Q: The target is the bacterial probable GTP-binding protein EngB: MKIISAEFIKSAVWPPQYPPATLPEIAFVGRSNVGKSSLINTLVGRKNLAKTSNSPGRTQLINFFTINEKISFVDLPGYGFAKVSQSVKKNWGEMVEAYLKERQSLSLVIFILDIRRNPSKDDLSLRDWLDQYRIPYQYILTKSDKLSNNQLTAQKRAIEKDLHLSSKDRIIIFSAKTQKGKDEIWQALEDHLRLSEKHPVYP

The starting nanobody is: EVKLVESGGGLVQPGGSLRLSCAASGSLSSLRIVGWYRQTPGKQRDLVADITSLGETNYGDSVKGRFTISRDNTKNTVYLQMNSLKPEDTAVYYCYGRSAGGVDYWGQGTQVTVSS

Here is the predicted structure of the unmutated complex.
């Protein structure tokens, strides 16, 4: 994809605050510090469009962006902060579940995992929600530049096993530092958007 | 790529029964969810029924108690038994599967017509 424009639109917490659902929408989600902001910024060729939040207990926000006036990107708040109260965890869950349930323009979730770690219980719970709400997703493994080739191969296989992936399931390896996987991710997004035009489903 | 092929559609009188089948290429157990959606002209596809790899079932409100979904992993096939059919059940029925990788697969659809 050639990027002509990439603009922040607004932040939201609850459905009445969401911008109009006029574009096909790709949401990005993963653990806090998984590299989600770096992935978004690399995909759109910007340095600081999406910003990292590392502060546990702060109000979580959903950030909406428009790409080429044709695609909506959504930056969902990260999960898995250490030492947060149960009320903060519950509020995060309620906010994200409301988005997944209510947002009719949501087409695909980019499900981001750090290749250096096995999937957590929180990661698997998110997968179950996406399955429950029939929202398709694409796994992206970040931080690949942090591993040797042997480590990368071994860890990819371990993650595939934990997620029960077959050889026919696509999982994309990404590095913001080297831009590895950028074009493959764009191809997957474009392929998905083309298929979604043919098979609309009730959310 | 998983390929899903439906069969068993047709014309039936109100109160009648049909059994739909969906054969999957490759192993059915590799799909986290399999099931059926239906679509009438001018509407989006509505959930009819699905079943997880663990055997958990989910049904649309309008078909509960009348339709039963089941799977046979040895035949790589999912079934939809439709009883007490009504004219409003008239639709194209699509087999649906979700892979472990989060990708949705769709069959080409089979017509079910309930008419006297």

A: Every structure and outcome here is a computed prediction, with no binding measurements behind it.

Q: Numbering each chain sequentially, what does Ser99Glu do in the binder's CDR3?

A: Ser99 hydrogen-bonds to the target's Asp169. The swap is expected to hurt badly, and the candidate has no reliable docking position. Glutamate probably fits poorly because it removes a hydrogen-bond donor and sets one negative charge beside another.

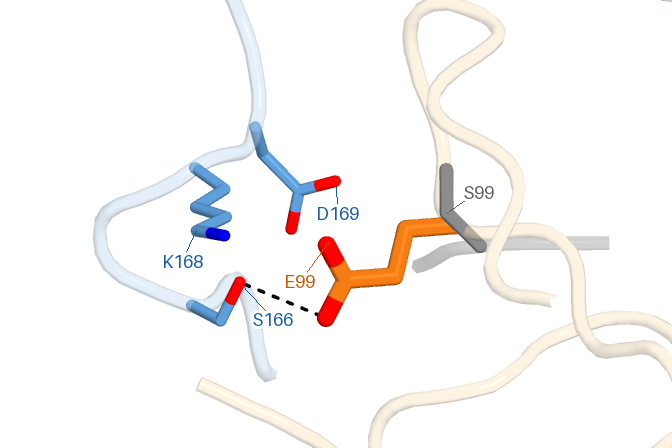
Ser99Glu is shown with the old side chain gray, the new one orange, and target residues Ser166, Lys168 and Asp169 blue. Each close-up shows one of several predicted models, with close polar atoms joined by dashes; some don't hold up in repeat predictions, and the text doesn't count them.

Q: What about Asn58Asp/Gly101Ala?

A: Asn58 in CDR2 grazes the target's Arg134, while Gly101 in CDR3 brushes its Tyr137, Tyr139, Leu165 and Asp169. Together the swaps are expected to hurt greatly. No convincing complex forms. The loop may need glycine's small size or flexibility, but neither swap can be blamed separately.

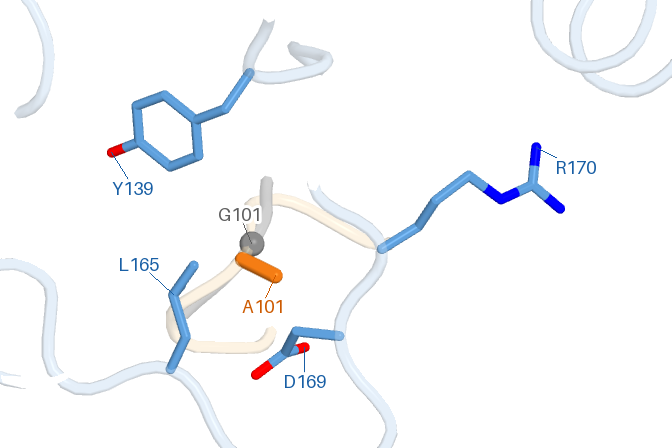
Gly101Ala is laid onto the earlier pose beside target residues Tyr139, Leu165, Asp169 and Arg170.

Q: How does Arg32Trp/Gly102Met fare?

A: Arg32 in CDR1 forms a salt bridge with the target's Asp131 and rests against its similarly charged Arg127. Gly102 in CDR3 shares a backbone hydrogen bond with the target's Tyr137. This pair is expected to hurt severely, leaving the binder's placement uncertain. Lost charge pairing or added bulk could be responsible.

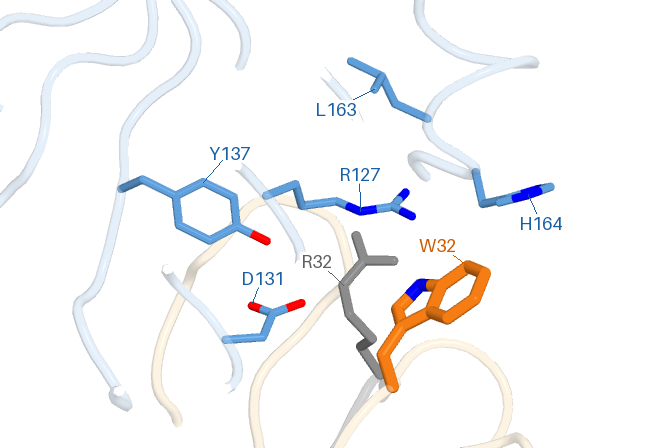
Arg32Trp is laid onto the earlier pose near target residues Arg127, Asp131, Tyr137 and Leu163.

Q: And Arg98Asn?

A: Arg98 in CDR3 forms a salt bridge with the target's Asp131 and hydrogen-bonds to its backbone at Leu130, Arg134 and Ile135. The swap is expected to hurt a great deal, and no dependable pose emerges. Asparagine is neutral and probably too short to reach those partners.

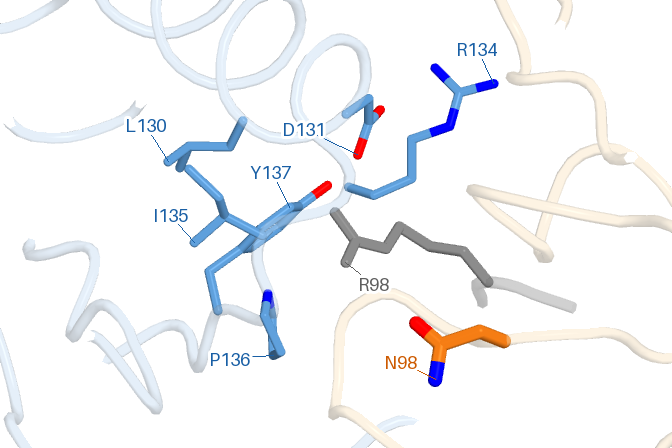
Arg98Asn appears with target residues Leu130, Asp131, Arg134 and Ile135.

Q: What happens with Gly102Ser?

A: Gly102 holds the target's Tyr137 backbone to backbone. Serine is expected to help, and it enters the parent sequence. It hydrogen-bonds to that same backbone and also rests on the target's Pro136, suggesting room for a small side chain.

The binder shifts too: its Arg45, Leu54 and Glu56 gain contacts with the target's Pro203, Asp128 and Arg134, respectively. Ile33 leaves the target's Asp131, and Arg98 loses both its salt bridge and its bond to Leu130, so the benefit may reflect the whole rearrangement.

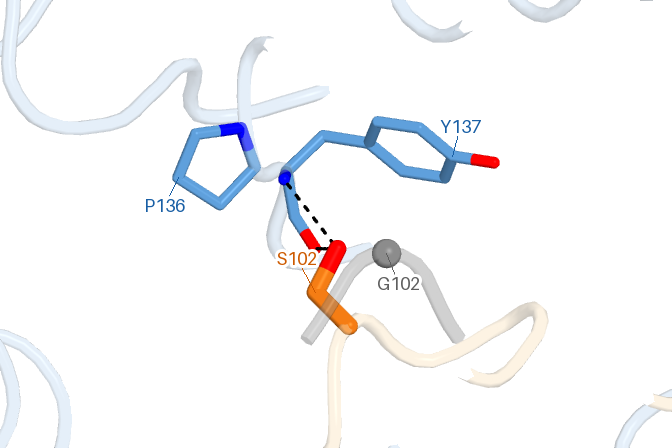
Gly102Ser is shown beside target residues Pro136 and Tyr137.

Q: On that parent sequence, what does Asn58Arg do?

A: Asn58 only skims the target's Arg134. This swap is expected to help and is carried forward. Arg58 lies against Arg134, while the binder's Arg45 loses contact with the target's Pro203. Arginines can stack their flat ends together, which might offset their repulsion, but the contacts do not clearly explain the gain.

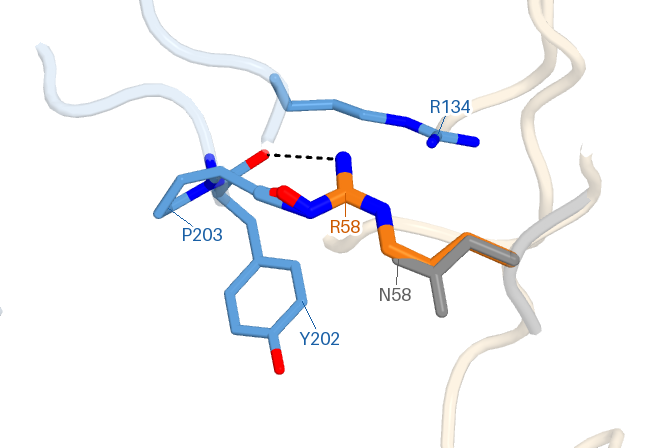
Asn58Arg appears with target residues Arg134, Tyr202 and Pro203.

Q: What about Leu54His in CDR2?

A: Leu54 leans on the target's Asp128. Histidine is expected to hurt, so leucine stays. His54 keeps that contact and adds a hydrogen bond to Asp128, and the binder's Gly101 gains one to the target's Asp169. These contacts do not account for the setback, a reminder that extra hydrogen bonds need not improve a design.

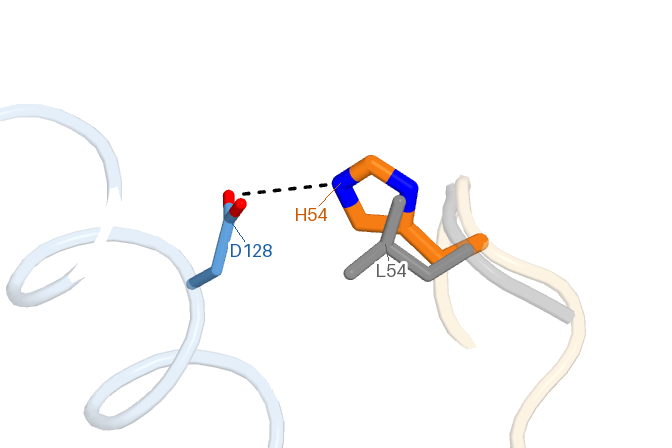
Leu54His is shown next to the target's Asp128.

Q: And its neighbor, Ser53Ile?

A: Ser53 has no consistent contact with the target. The swap is expected to make little difference and is not kept. Isoleucine finds no lasting partner either, presumably because this CDR2 position lies outside the contact surface.

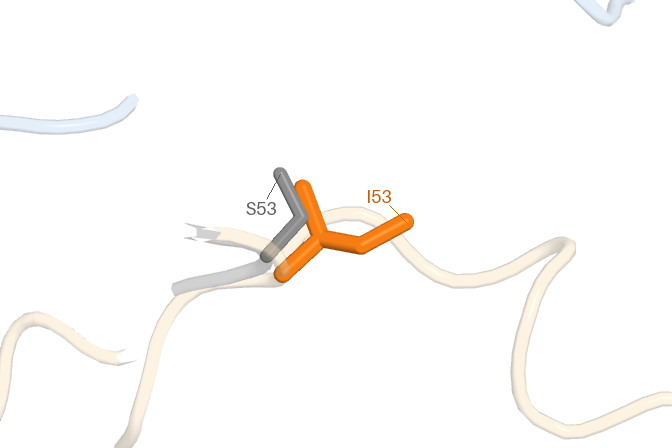
Ser53Ile is shown with no target residue close enough to draw.

Q: How about Val103Leu in CDR3?

A: Val103 makes only glancing contact with the target's Asp169. Leucine is expected neither to help nor to hurt appreciably, leaving the parent sequence unchanged. The longer side chain reaches the target's Lys168, but that contact seems to be worth little alone.

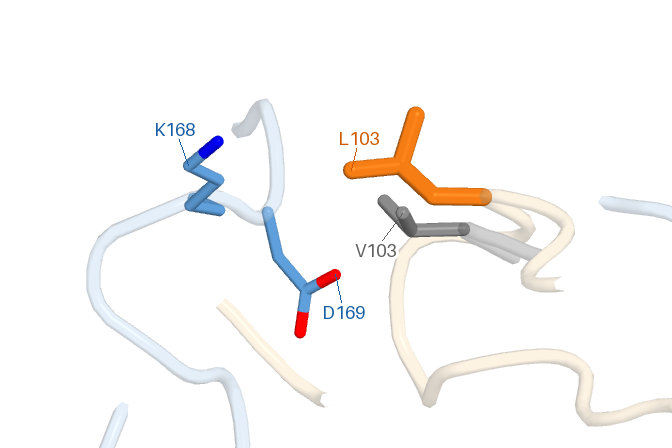
Val103Leu appears beside target residues Lys168 and Asp169.

Q: What comes of Ile33Thr/Ser99Met?

A: Ile33 in CDR1 now sits against the target's Arg134, and Ser99 still hydrogen-bonds to its Asp169. The combination is expected to hurt sharply, with no trustworthy pose. Threonine offers less nonpolar surface, and methionine cannot replace serine's hydroxyl, so either could contribute.

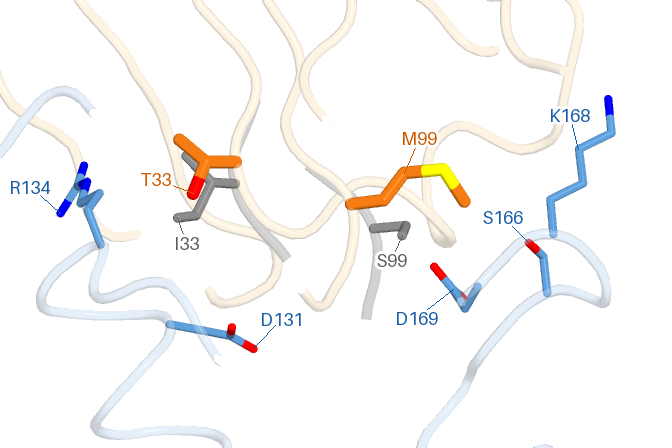
Ile33Thr/Ser99Met is shown with target residues Asp131, Arg134, Lys168 and Asp169.

Q: What does Glu56Asn/Val103Leu do?

A: Glu56 in CDR2 touches the target's Gln132 and hydrogen-bonds through its backbone to Arg134, while Val103 grazes the target's Asp169. The pair is expected to help, and both swaps join the parent sequence. Asn56 keeps the backbone bond and adds another hydrogen bond to Arg134, and Leu103 meets the target's Lys168. The binder's Thr52 also settles against the target's Asp131, and Gly101's backbone bonds to Asp169.

Since Val103Leu alone changes little, Asn56 is the likelier source of the gain, though the two may cooperate.

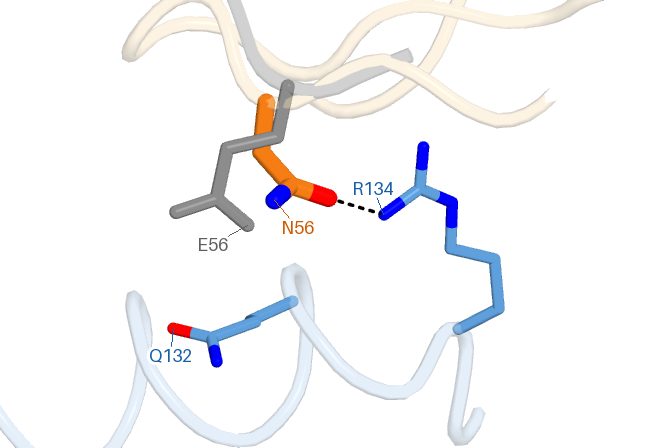
Glu56Asn appears with target residues Gln132 and Arg134.

Q: How does Arg98Gln/Ser102Gly compare?

A: Arg98 bonds to the target's backbone at Arg134, and Ser102 engages its Pro136 and Tyr137. These swaps are expected to hurt heavily. Neither new residue holds a stable contact, and the binder's Arg32 gives up a salt bridge with the target's Asp128 while bonding to the backbone of Leu130 and Ile135. Arg32 may be filling space that Arg98 vacates, evidently without making up for the two lost footholds.

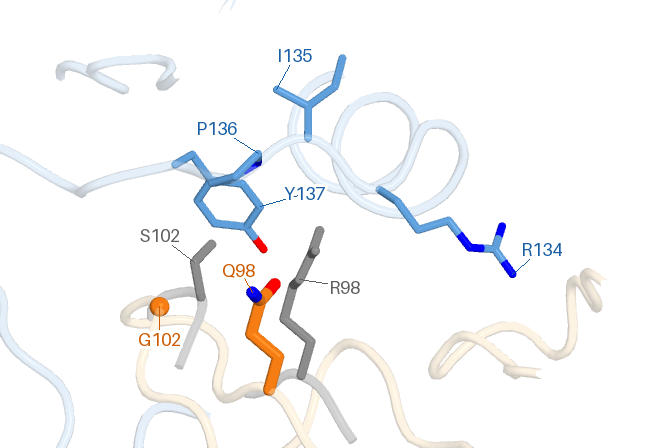
Arg98Gln/Ser102Gly is shown with target residues Arg134, Ile135, Pro136 and Tyr137.

Q: And Leu54Ile/Ser102Leu?

A: Leu54 contacts the target's Asp128, while Ser102 rests on its Pro136 and bonds to the Tyr137 backbone. This pairing is expected to hurt badly. Ile54 still meets Asp128, and Leu102 touches Pro136 and Tyr137 but lacks the hydrogen bond. The binder's Arg98 and Gly101 lose hydrogen bonds too, and Ala100 leaves the target's Leu165. Bulk at 102 may dislodge CDR3, although Ile54 could share the blame.

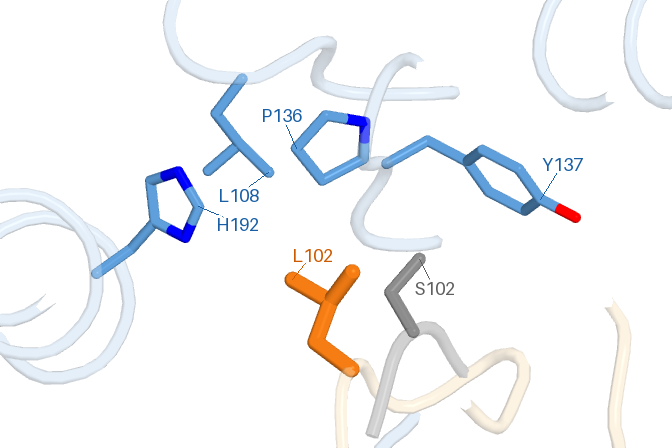
Ser102Leu appears among target residues Leu108, Pro136, Tyr137 and His192.

Q: What about Ser102Arg?

A: Ser102 has the same target partners, Pro136 and the Tyr137 backbone. Arginine is expected to hurt greatly. It reaches the target's Leu108, Tyr137 and Gln138 and hydrogen-bonds to Gln138 and His192. However, the bond to Tyr137 disappears, as does Arg98's to the target's Arg134. A long side chain here seems to trade close backbone pairing for less useful contacts farther away.

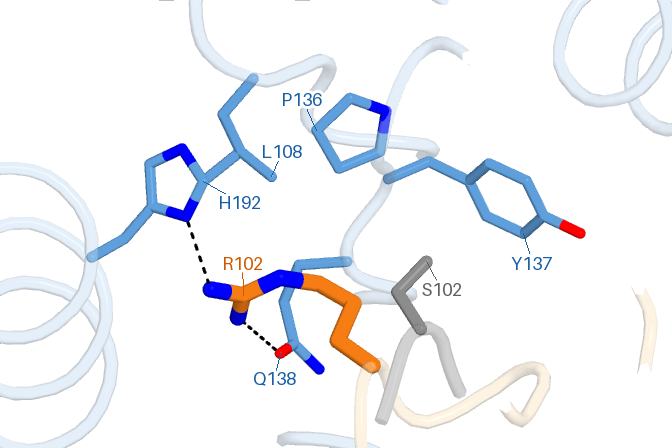
Ser102Arg is shown with target residues Leu108, Tyr137, Gln138 and His192.

Q: What happens with Arg32Leu/Arg98Ser?

A: Arg32 lies against the target's Arg127 and forms salt bridges with its Asp128 and Asp131, while Arg98 bonds to the target's Arg134 backbone. Replacing both is expected to hurt severely. The binder shifts, with Leu32 touching the target's Arg170, Ser98 finding no stable partner, and Asn56 losing a hydrogen bond to Arg134. The arginines probably help orient the binder, though this candidate cannot separate their roles.

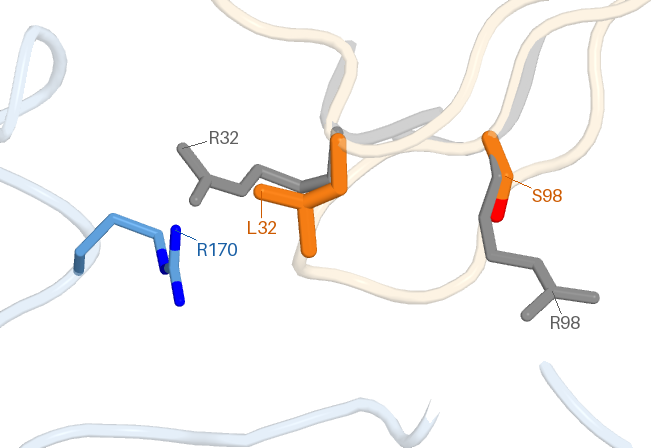
Arg32Leu/Arg98Ser is shown near the target's Arg170, with the old binder laid onto the new pose.

Q: Which design is best overall?

A: The one carrying Glu56Asn/Asn58Arg/Gly102Ser/Val103Leu is predicted to be far better than the start, with a confidently modelled interface. Its sequence is: EVKLVESGGGLVQPGGSLRLSCAASGSLSSLRIVGWYRQTPGKQRDLVADITSLGNTRYGDSVKGRFTISRDNTKNTVYLQMNSLKPEDTAVYYCYGRSAGSLDYWGQGTQVTVSS

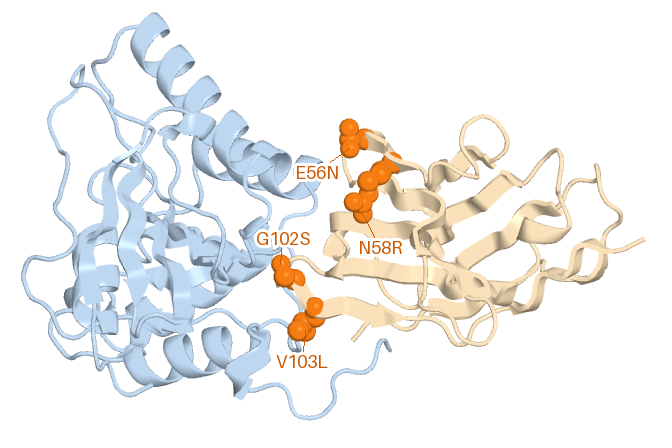
The final complex shows the target in pale blue and the binder in pale orange, with side chains that differ from the start as orange spheres.

Q: What does this target want from a binder?

A: The predictions favor surrounding the target's Arg134, with a salt bridge from the binder's Asp50, hydrogen bonds from Asn56, packing from Ile33 and Arg58, and the long reach of Arg98 to its backbone. Nearby, the binder's positive Arg32 pairs with the target's Asp128 and Asp131, and leucine is preferred to histidine at 54.

In CDR3 they favor small residues from 99 to 102, with Ser99 and Gly101 bonding to the target's Asp169, Ala100 against its Leu165, and Ser102 meeting its Pro136 and Tyr137. They argue against shortening Arg98, putting an acid at 99 or adding bulk at 102. Replacing Arg32, Ile33 or Gly101 also looks risky, though that evidence comes only from paired swaps.